Engineer: The target is a LuxR family transcriptional regulator: MTLRILIVEDEIIIARFIEQQLKTNFSCTTQIALSAKEAQVAMENFQPHLLLCDIHLEEELTGITLVTELRQQYYFEVIYITSYQSRPIIEKASATNPANYLIKPIDEAQLYAGIQLVLPKIQNQPQSGKKPEAPDALLNETELRILQLIREQKTTKEIAADLHLSPYTIKNHRHKICRKLELKDENNALLRWALENNYPAGN

The starting minibinder is: GPTPGQQREIDRYAAEIERDLRRIVAEAPGGEKPASARHAEYILFPIRVLTPVLPPAEMIELLELVARRYQ

Structure prediction before any mutation:
């Protein structure tokens, strides 16, 4: 099994160039989406690990809106490949937690470098597919409290102190929460999930 | 490799696309024209890279789509 990469780009010639470079240089399967709507369909049918996404998809900033919406429903990494280079737009894109931001025009070497530098992290613990619905139905009150403290970027030791539990107990809870949410057991996977998702904070 | 006829068709589309993109860049309003020129190069460069590696019939179909987009 190889990495699944979705190319979201409304210029077919650019999309085909990216696809050719990916297949030449990486062990992957690819699909092209020429619009935000096609990308949404591909999230269900192709379930990509990685999106290579233009910010301009027929209209300005449609790529950022698309990724923002997809983050609520799916696990994936994103690299933006776009002509936008202004600081305000880069800041808006940064809020979607991308793995990289590549500025067009991009030749073969720039594309390779921009993907290769982040690819090992993606391949080591690949995440894809639909997020579990209704996480508040999966997690008990203590687990939701732990998620909130993780969102506040507290360490296992700090969480243990706040909740008057041992660090071993918190570590076990973190592992169980990861299993319930179908996350790989990685130090930052639960933090990324907590930052990227809406869920009840508990009272 | 392409037949001589396929090669002529590829060359004709590529020239047509380049001419149309140059016209679009030249007609762009003054001020911040780098976006238009940058976009044109971003179309032309992939054509040069893909032409030797795609099957000729497939490349011709791709170039037809690009040519229609920029007419």
């Amino acid at each position: 099994m190889t990495l699944r990469i979705l190319i979201v780009e409304d210029e077919i010639i650019i999309a085909r160039f990216i696809e050719q470079q990916l297949k030449t240089n990486f062990s992957c399967t690819t699909q092209i989406a020429l619009s935000a709507k096609e990308a949404q369909v591909a999230m269900e049918n192709f379930q990509p690990h990685l999106l290579l996404c233009d910010i301009h998809l027929e209209e300005e900033l449609t790529g950022i809106t698309l990724v923002t919406e997809l983050r609520q429903q799916y696990y994936f990494e994103v690299i933006y490949i776009t002509s936008y280079q202004s600081r305000p737009i880069i800041e808006k894109a940064s809020a979607t937690n991308p793995a990289n931001y590549l500025i067009k025009p991009i030749d073969e070497a720039q594309l390779y470098a921009g993907i290769q530098l982040v690819l090992p992290k993606i391949q080591n613990q690949p995440q894809s597919g639909k997020k579990p619905e209704a996480p508040d139905a999966l997690l008990n009150e203590t687990e939701l409290r732990i998620l909130q403290l993780i969102r506040e970027q507290k360490t296992t030791k700090e969480i243990a102190a706040d909740l008057h539990l041992s660090p071993y107990t918190i570590k076990n809870h973190r592992h169980k929460i990861c299993r319930k949410l179908e996350l790989k057991d990685e130090n930052n996977a639960l933090l990324r999930w907590a930052l990227e998702n809406n869920y009840p904070a508990g009272n | 490799g392409p037949t001589p006829g396929q090669q002529r068709e590829i060359d004709r589309y590529a020239a047509e696309i380049e001419r149309d993109l140059r016209r679009i860049v030249a007609e762009a309003p003054g001020g911040e024209k780098p976006a238009s020129a940058r976009h044109a190069e971003y179309i032309l460069f992939p054509i040069r890279v893909l032409t030797p590696v795609l099957p000729p019939a497939e490349m011709i179909e791709l170039l037809e789509l690009v040519a229609r987009r920029y007419q």

Analyst: Every structure and every effect on binding here is a computational prediction, not a measurement.

Engineer: What does Leu54→Trp/Arg69→His do, in a binder loop and helix 3 respectively?

Analyst: Computed binding goes down sharply, so the starting design remains the parent. Trp54 gains packing against target Arg16 and a hydrogen bond to Gln20. However, His69 loses arginine's salt bridge to target Glu11, and binder Glu58 loses its bridge to Arg16. Those losses may outweigh the gains, though neither substitution is tested alone.

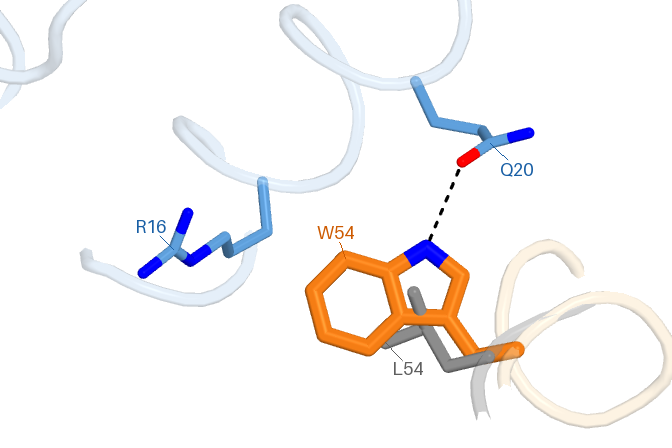
Leu54→Trp beside target Arg16 and Gln20, with the old side chain gray, the new one orange and target residues blue. Throughout, dashed lines are the polar contacts of just the one model drawn; only those that persist from model to model count as bonds in the text.

Engineer: And Leu50→Phe/Glu58→Val, in helices 2 and 3?

Analyst: It ranks far lower and is dropped. In the parent, Leu50 rests against target Ile13, Arg16, Phe17 and Gln20, while Glu58 pairs with Arg16. The variant cannot be placed reliably on the target, so contacts cannot explain the result.

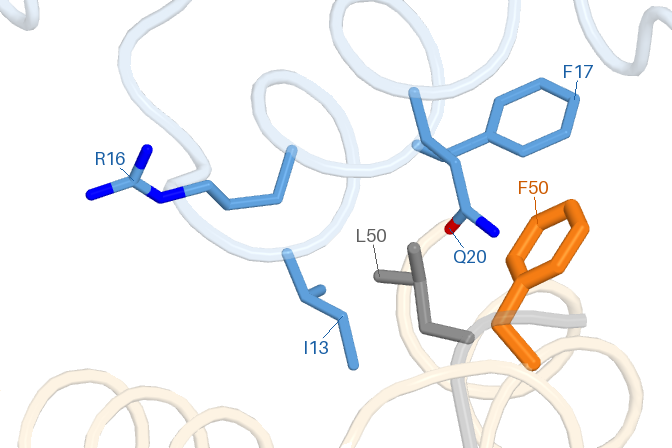
Leu50→Phe with target Ile13, Arg16, Phe17 and Gln20.

Engineer: What about Pro46→Ser, within helix 2?

Analyst: It comes out ahead and becomes the parent. Serine touches target Ile13 and Phe17 as proline does. Elsewhere, binder Ala35 gains packing against target Ser83 and Tyr84, while binder Glu32 nears the like-charged target Glu60. Proline disrupts helical hydrogen bonding, so removing it may let the helix settle better.

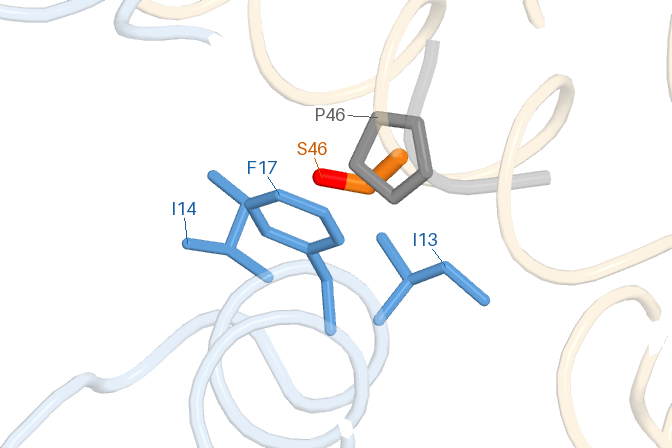
Pro46→Ser with target Ile13, Ile14 and Phe17.

Engineer: How does Phe45→Arg fare, next door?

Analyst: It is predicted to impair binding, so Phe45 stays. Arginine keeps contact with target Asp107 and adds a salt bridge to Glu108, but leaves Phe17, and binder Ala35 loses its packing. A charged side chain may be a poor fit beside the target's hydrophobic patch.

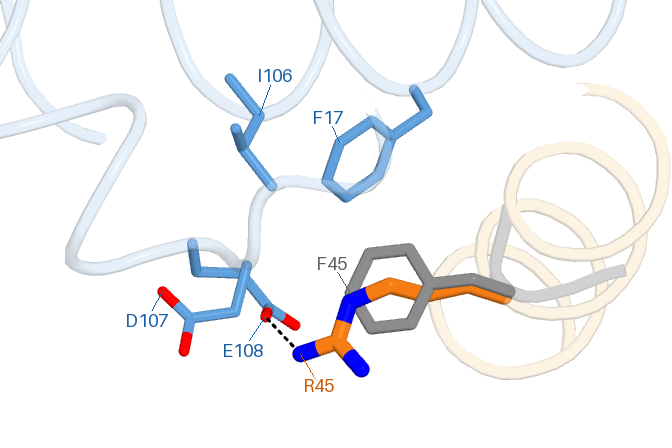
Phe45→Arg with target Phe17, Asp107 and Glu108.

Engineer: What happens with Ser46→Thr?

Analyst: Computed binding is about level, and serine is retained. Threonine still touches target Phe17 but trades Ile13 for Ile14, while binder Ala35 and Arg38 lose packing around target Ser83. Either small side chain seems acceptable.

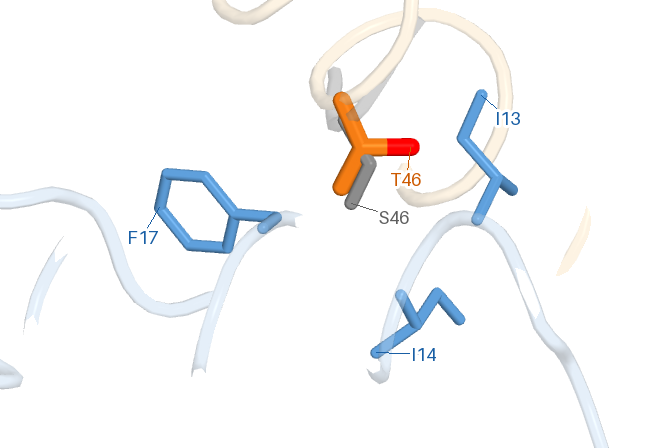
Ser46→Thr with target Ile13, Ile14 and Phe17.

Engineer: And Glu58→Gln, in helix 3?

Analyst: It ranks about the same, leaving the parent unchanged. The salt bridge to target Arg16 becomes a hydrogen bond, suggesting that a neutral polar partner can serve this arginine about as well as an acid.

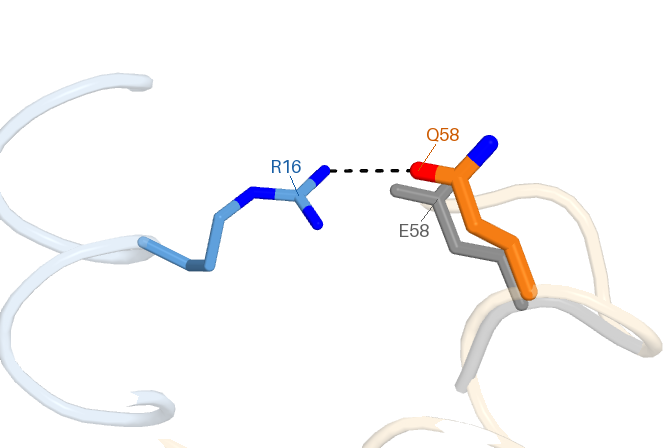
Glu58→Gln with target Arg16.

Engineer: What comes of Ser36→Thr/His39→Lys, early in helix 2?

Analyst: Computed binding goes up, and both substitutions carry forward. Position 36 has no consistent target contact before or after. Lys39 keeps histidine's backbone hydrogen bond with target Ser83, packs against Glu11 and Ile14, and forms salt bridges with Glu9, Asp10 and Asp54, despite lying near the positive Lys104. Binder Glu32 also gains a hydrogen bond to target Tyr84. Matching the acidic cluster is a plausible reason, but the trial does not separate the substitutions.

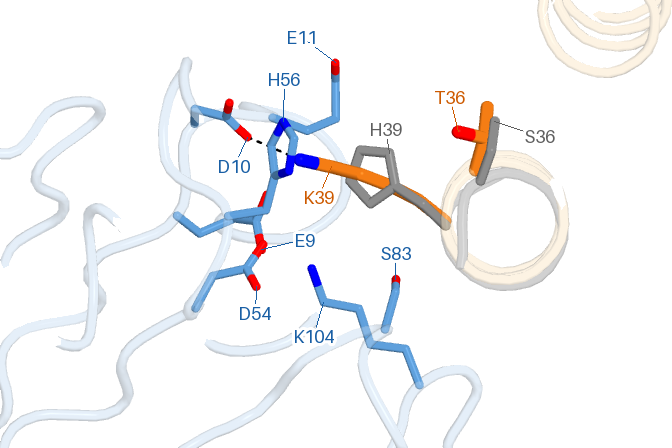
Ser36→Thr/His39→Lys with target Glu9, Asp10, Glu11, Asp54, Ser83 and Lys104.

Engineer: How about Arg38→Tyr, in the same stretch?

Analyst: It comes out behind and is set aside. Arg38 hydrogen-bonds to the backbone of target Ser83 and lies against Ser83, Gln85, Lys104 and Pro105. Tyrosine keeps only the Ser83 packing. A rigid ring probably cannot reproduce arginine's flexible reach and hydrogen bonding.

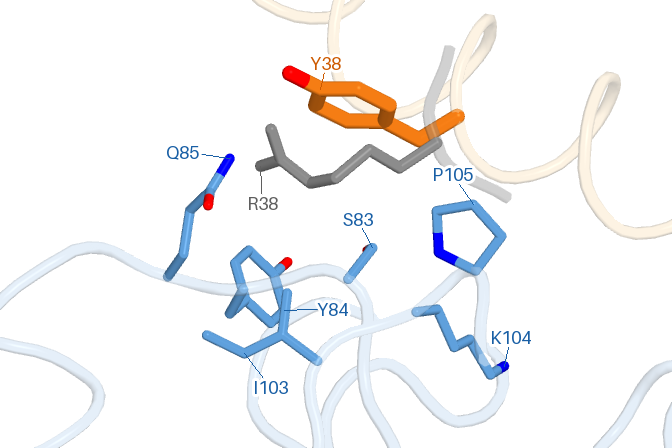
Arg38→Tyr with target Ser83, Gln85, Lys104 and Pro105.

Engineer: What does Glu32→Val do, near the start of helix 2?

Analyst: The prediction hardly moves, so Glu32 stays. Valine makes no lasting contact, giving up the hydrogen bond to target Tyr84 but also removing a negative charge near target Glu60. The two effects may cancel.

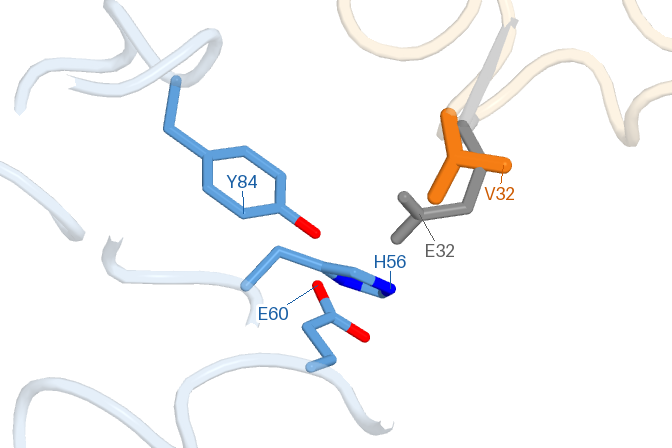
Glu32→Val with target His56, Glu60 and Tyr84.

Engineer: And Arg38→Leu/Ser46→Asn, both in helix 2?

Analyst: The pair ranks lower and is not kept. Leu38 loses all of arginine's steady contacts, while Asn46 holds target Phe17 and shifts from Ile13 to Ile14. Threonine makes that same shift without penalty, which points toward the loss of Arg38, although asparagine could also contribute.

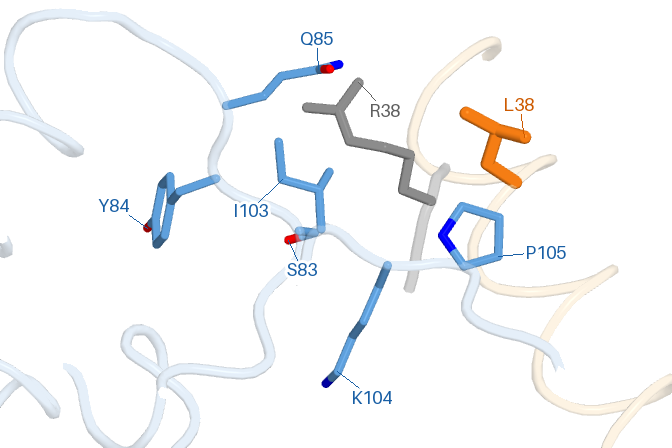
Arg38→Leu with target Ser83, Gln85, Lys104 and Pro105.

Engineer: How does Phe45→Leu compare with the parent?

Analyst: It comes out roughly even, and the parent stands. Leucine keeps target Asp107 but loses Phe17, and binder Lys39 loses its bridges to target Glu9 and Asp54. Since leucine and arginine both leave Phe17, that loss alone seems insufficient to explain arginine's lower rank.

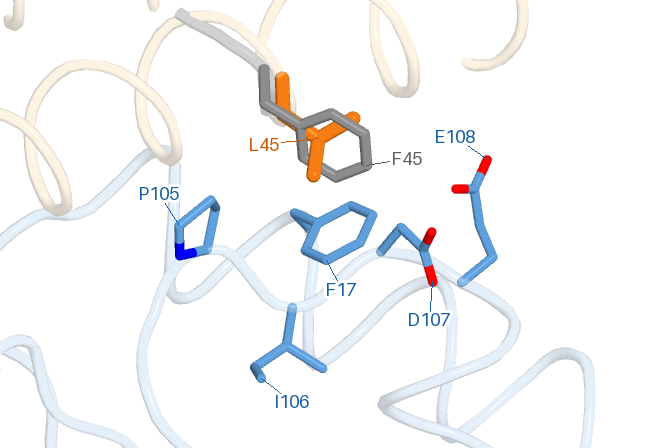
Phe45→Leu with target Phe17, Asp107 and Glu108.

Engineer: What about Phe45→Tyr/Ala57→Glu, in helices 2 and 3?

Analyst: Computed binding is essentially unchanged, so neither is adopted. Tyrosine preserves the packing against target Phe17 and Asp107 and adds a hydrogen bond to Glu108. Position 57 has no stable contact in either form. The new bond may merely replace one with water.

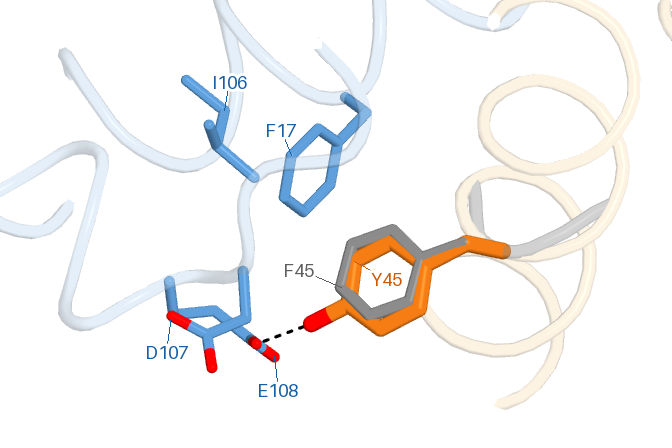
Phe45→Tyr with target Phe17, Asp107 and Glu108.

Engineer: What follows from Lys39→Arg/Tyr42→Trp, a helical turn apart?

Analyst: Computed binding goes down, and both are discarded. Arg39 keeps the salt bridges but loses packing against target Glu11 and Ile14. Trp42 reaches target Ile18 and Ile81, yet gives up tyrosine's contacts with Phe17 and Ile106, including a hydrogen bond to the Ile106 backbone. The bulkier pair may fit less well, but either substitution could be responsible.

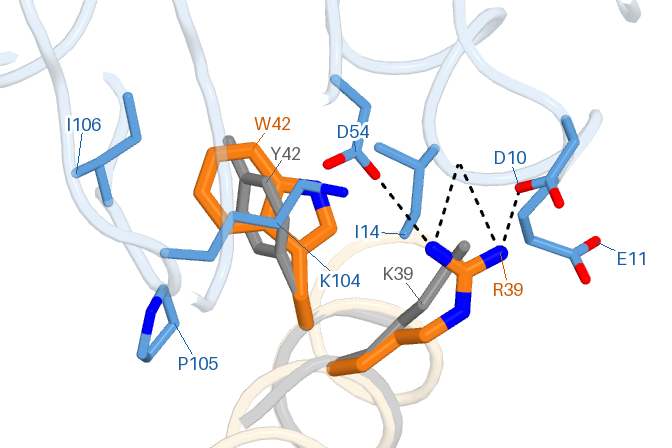
Lys39→Arg/Tyr42→Trp with target Asp10, Glu11, Ile14, Asp54 and Ile106.

Engineer: And Tyr42→Met by itself?

Analyst: It is predicted to improve binding and becomes the parent. Like tyrosine, methionine nestles against target Ile14, Phe17, Lys104, Pro105 and Ile106, though without the hydrogen bond. Binder Lys39 loses both its bridge to target Asp54 and its proximity to the like-charged Lys104. A flexible nonpolar chain may suit this largely hydrophobic pocket better, though the contacts alone do not settle it.

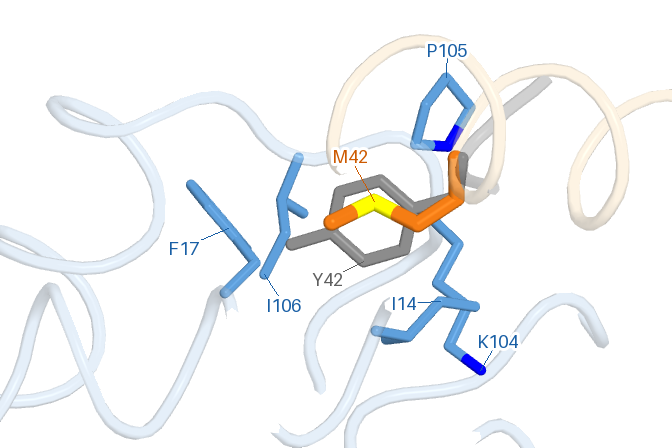
Tyr42→Met with target Ile14, Phe17, Lys104, Pro105 and Ile106.

Engineer: What does the neighboring Glu41→Ile do?

Analyst: It ranks alongside the parent, so Glu41 remains. Both side chains touch target Pro105, suggesting that this contact depends little on charge.

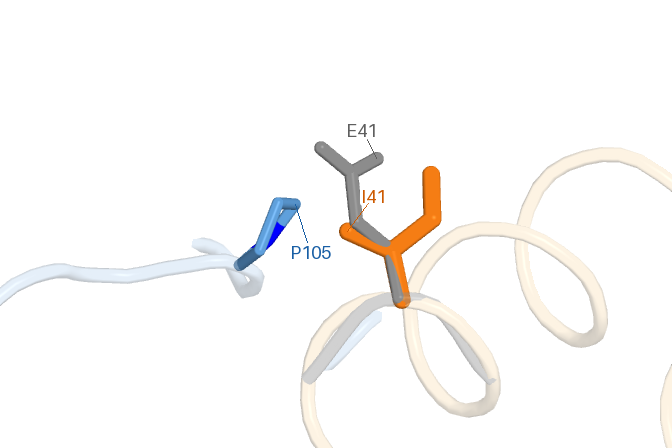
Glu41→Ile with target Pro105.

Engineer: Which design is best overall?

Analyst: The one carrying Ser36→Thr/His39→Lys/Tyr42→Met/Pro46→Ser, which ranks far higher than the start and has a confidently predicted interface. Its sequence is: GPTPGQQREIDRYAAEIERDLRRIVAEAPGGEKPATARKAEMILFSIRVLTPVLPPAEMIELLELVARRYQ

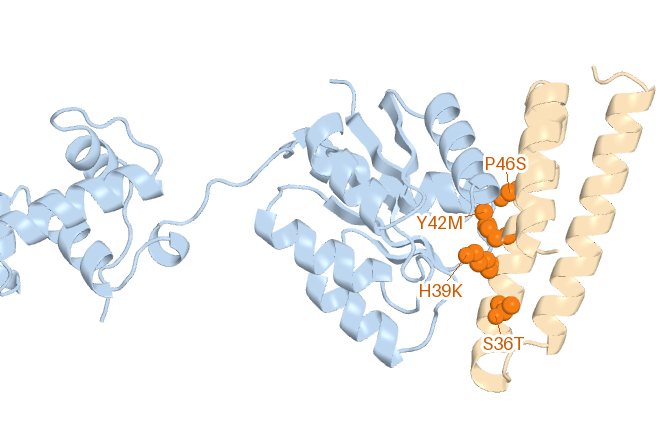
The final complex, with the target pale blue, the binder pale orange and side chains that differ from the start as orange spheres.

Engineer: So what does this target want from a binder?

Analyst: The predictions favor a helix covering the target's hydrophobic Ile13, Ile14 and Phe17. On the binder, they favor flexible, nonpolar methionine at 42, small serine or threonine at 46, and uncharged phenylalanine, leucine or tyrosine at 45. Binder Ile43, Ile47, Val49, Leu50, Leu62 and Val66 complete that surface, though none is tested alone.

Around it, they favor binder Arg38 reaching the backbone of target Ser83, and Lys39, introduced with Thr36, facing the acidic patch around target Asp10. Helix 3 supplies Arg69 for target Asp10 and Glu11, and glutamate or glutamine at 58 for target Arg16. Binder positions 32, 41 and 57 appear tolerant.

The predictions disfavor proline at 46, arginine at 45 and tyrosine at 38. They also disfavor the pairs Arg38→Leu/Ser46→Asn and Lys39→Arg/Tyr42→Trp, and most strongly those that combine a bulky aromatic at 50 or 54 with the loss of a helix 3 salt-bridging residue.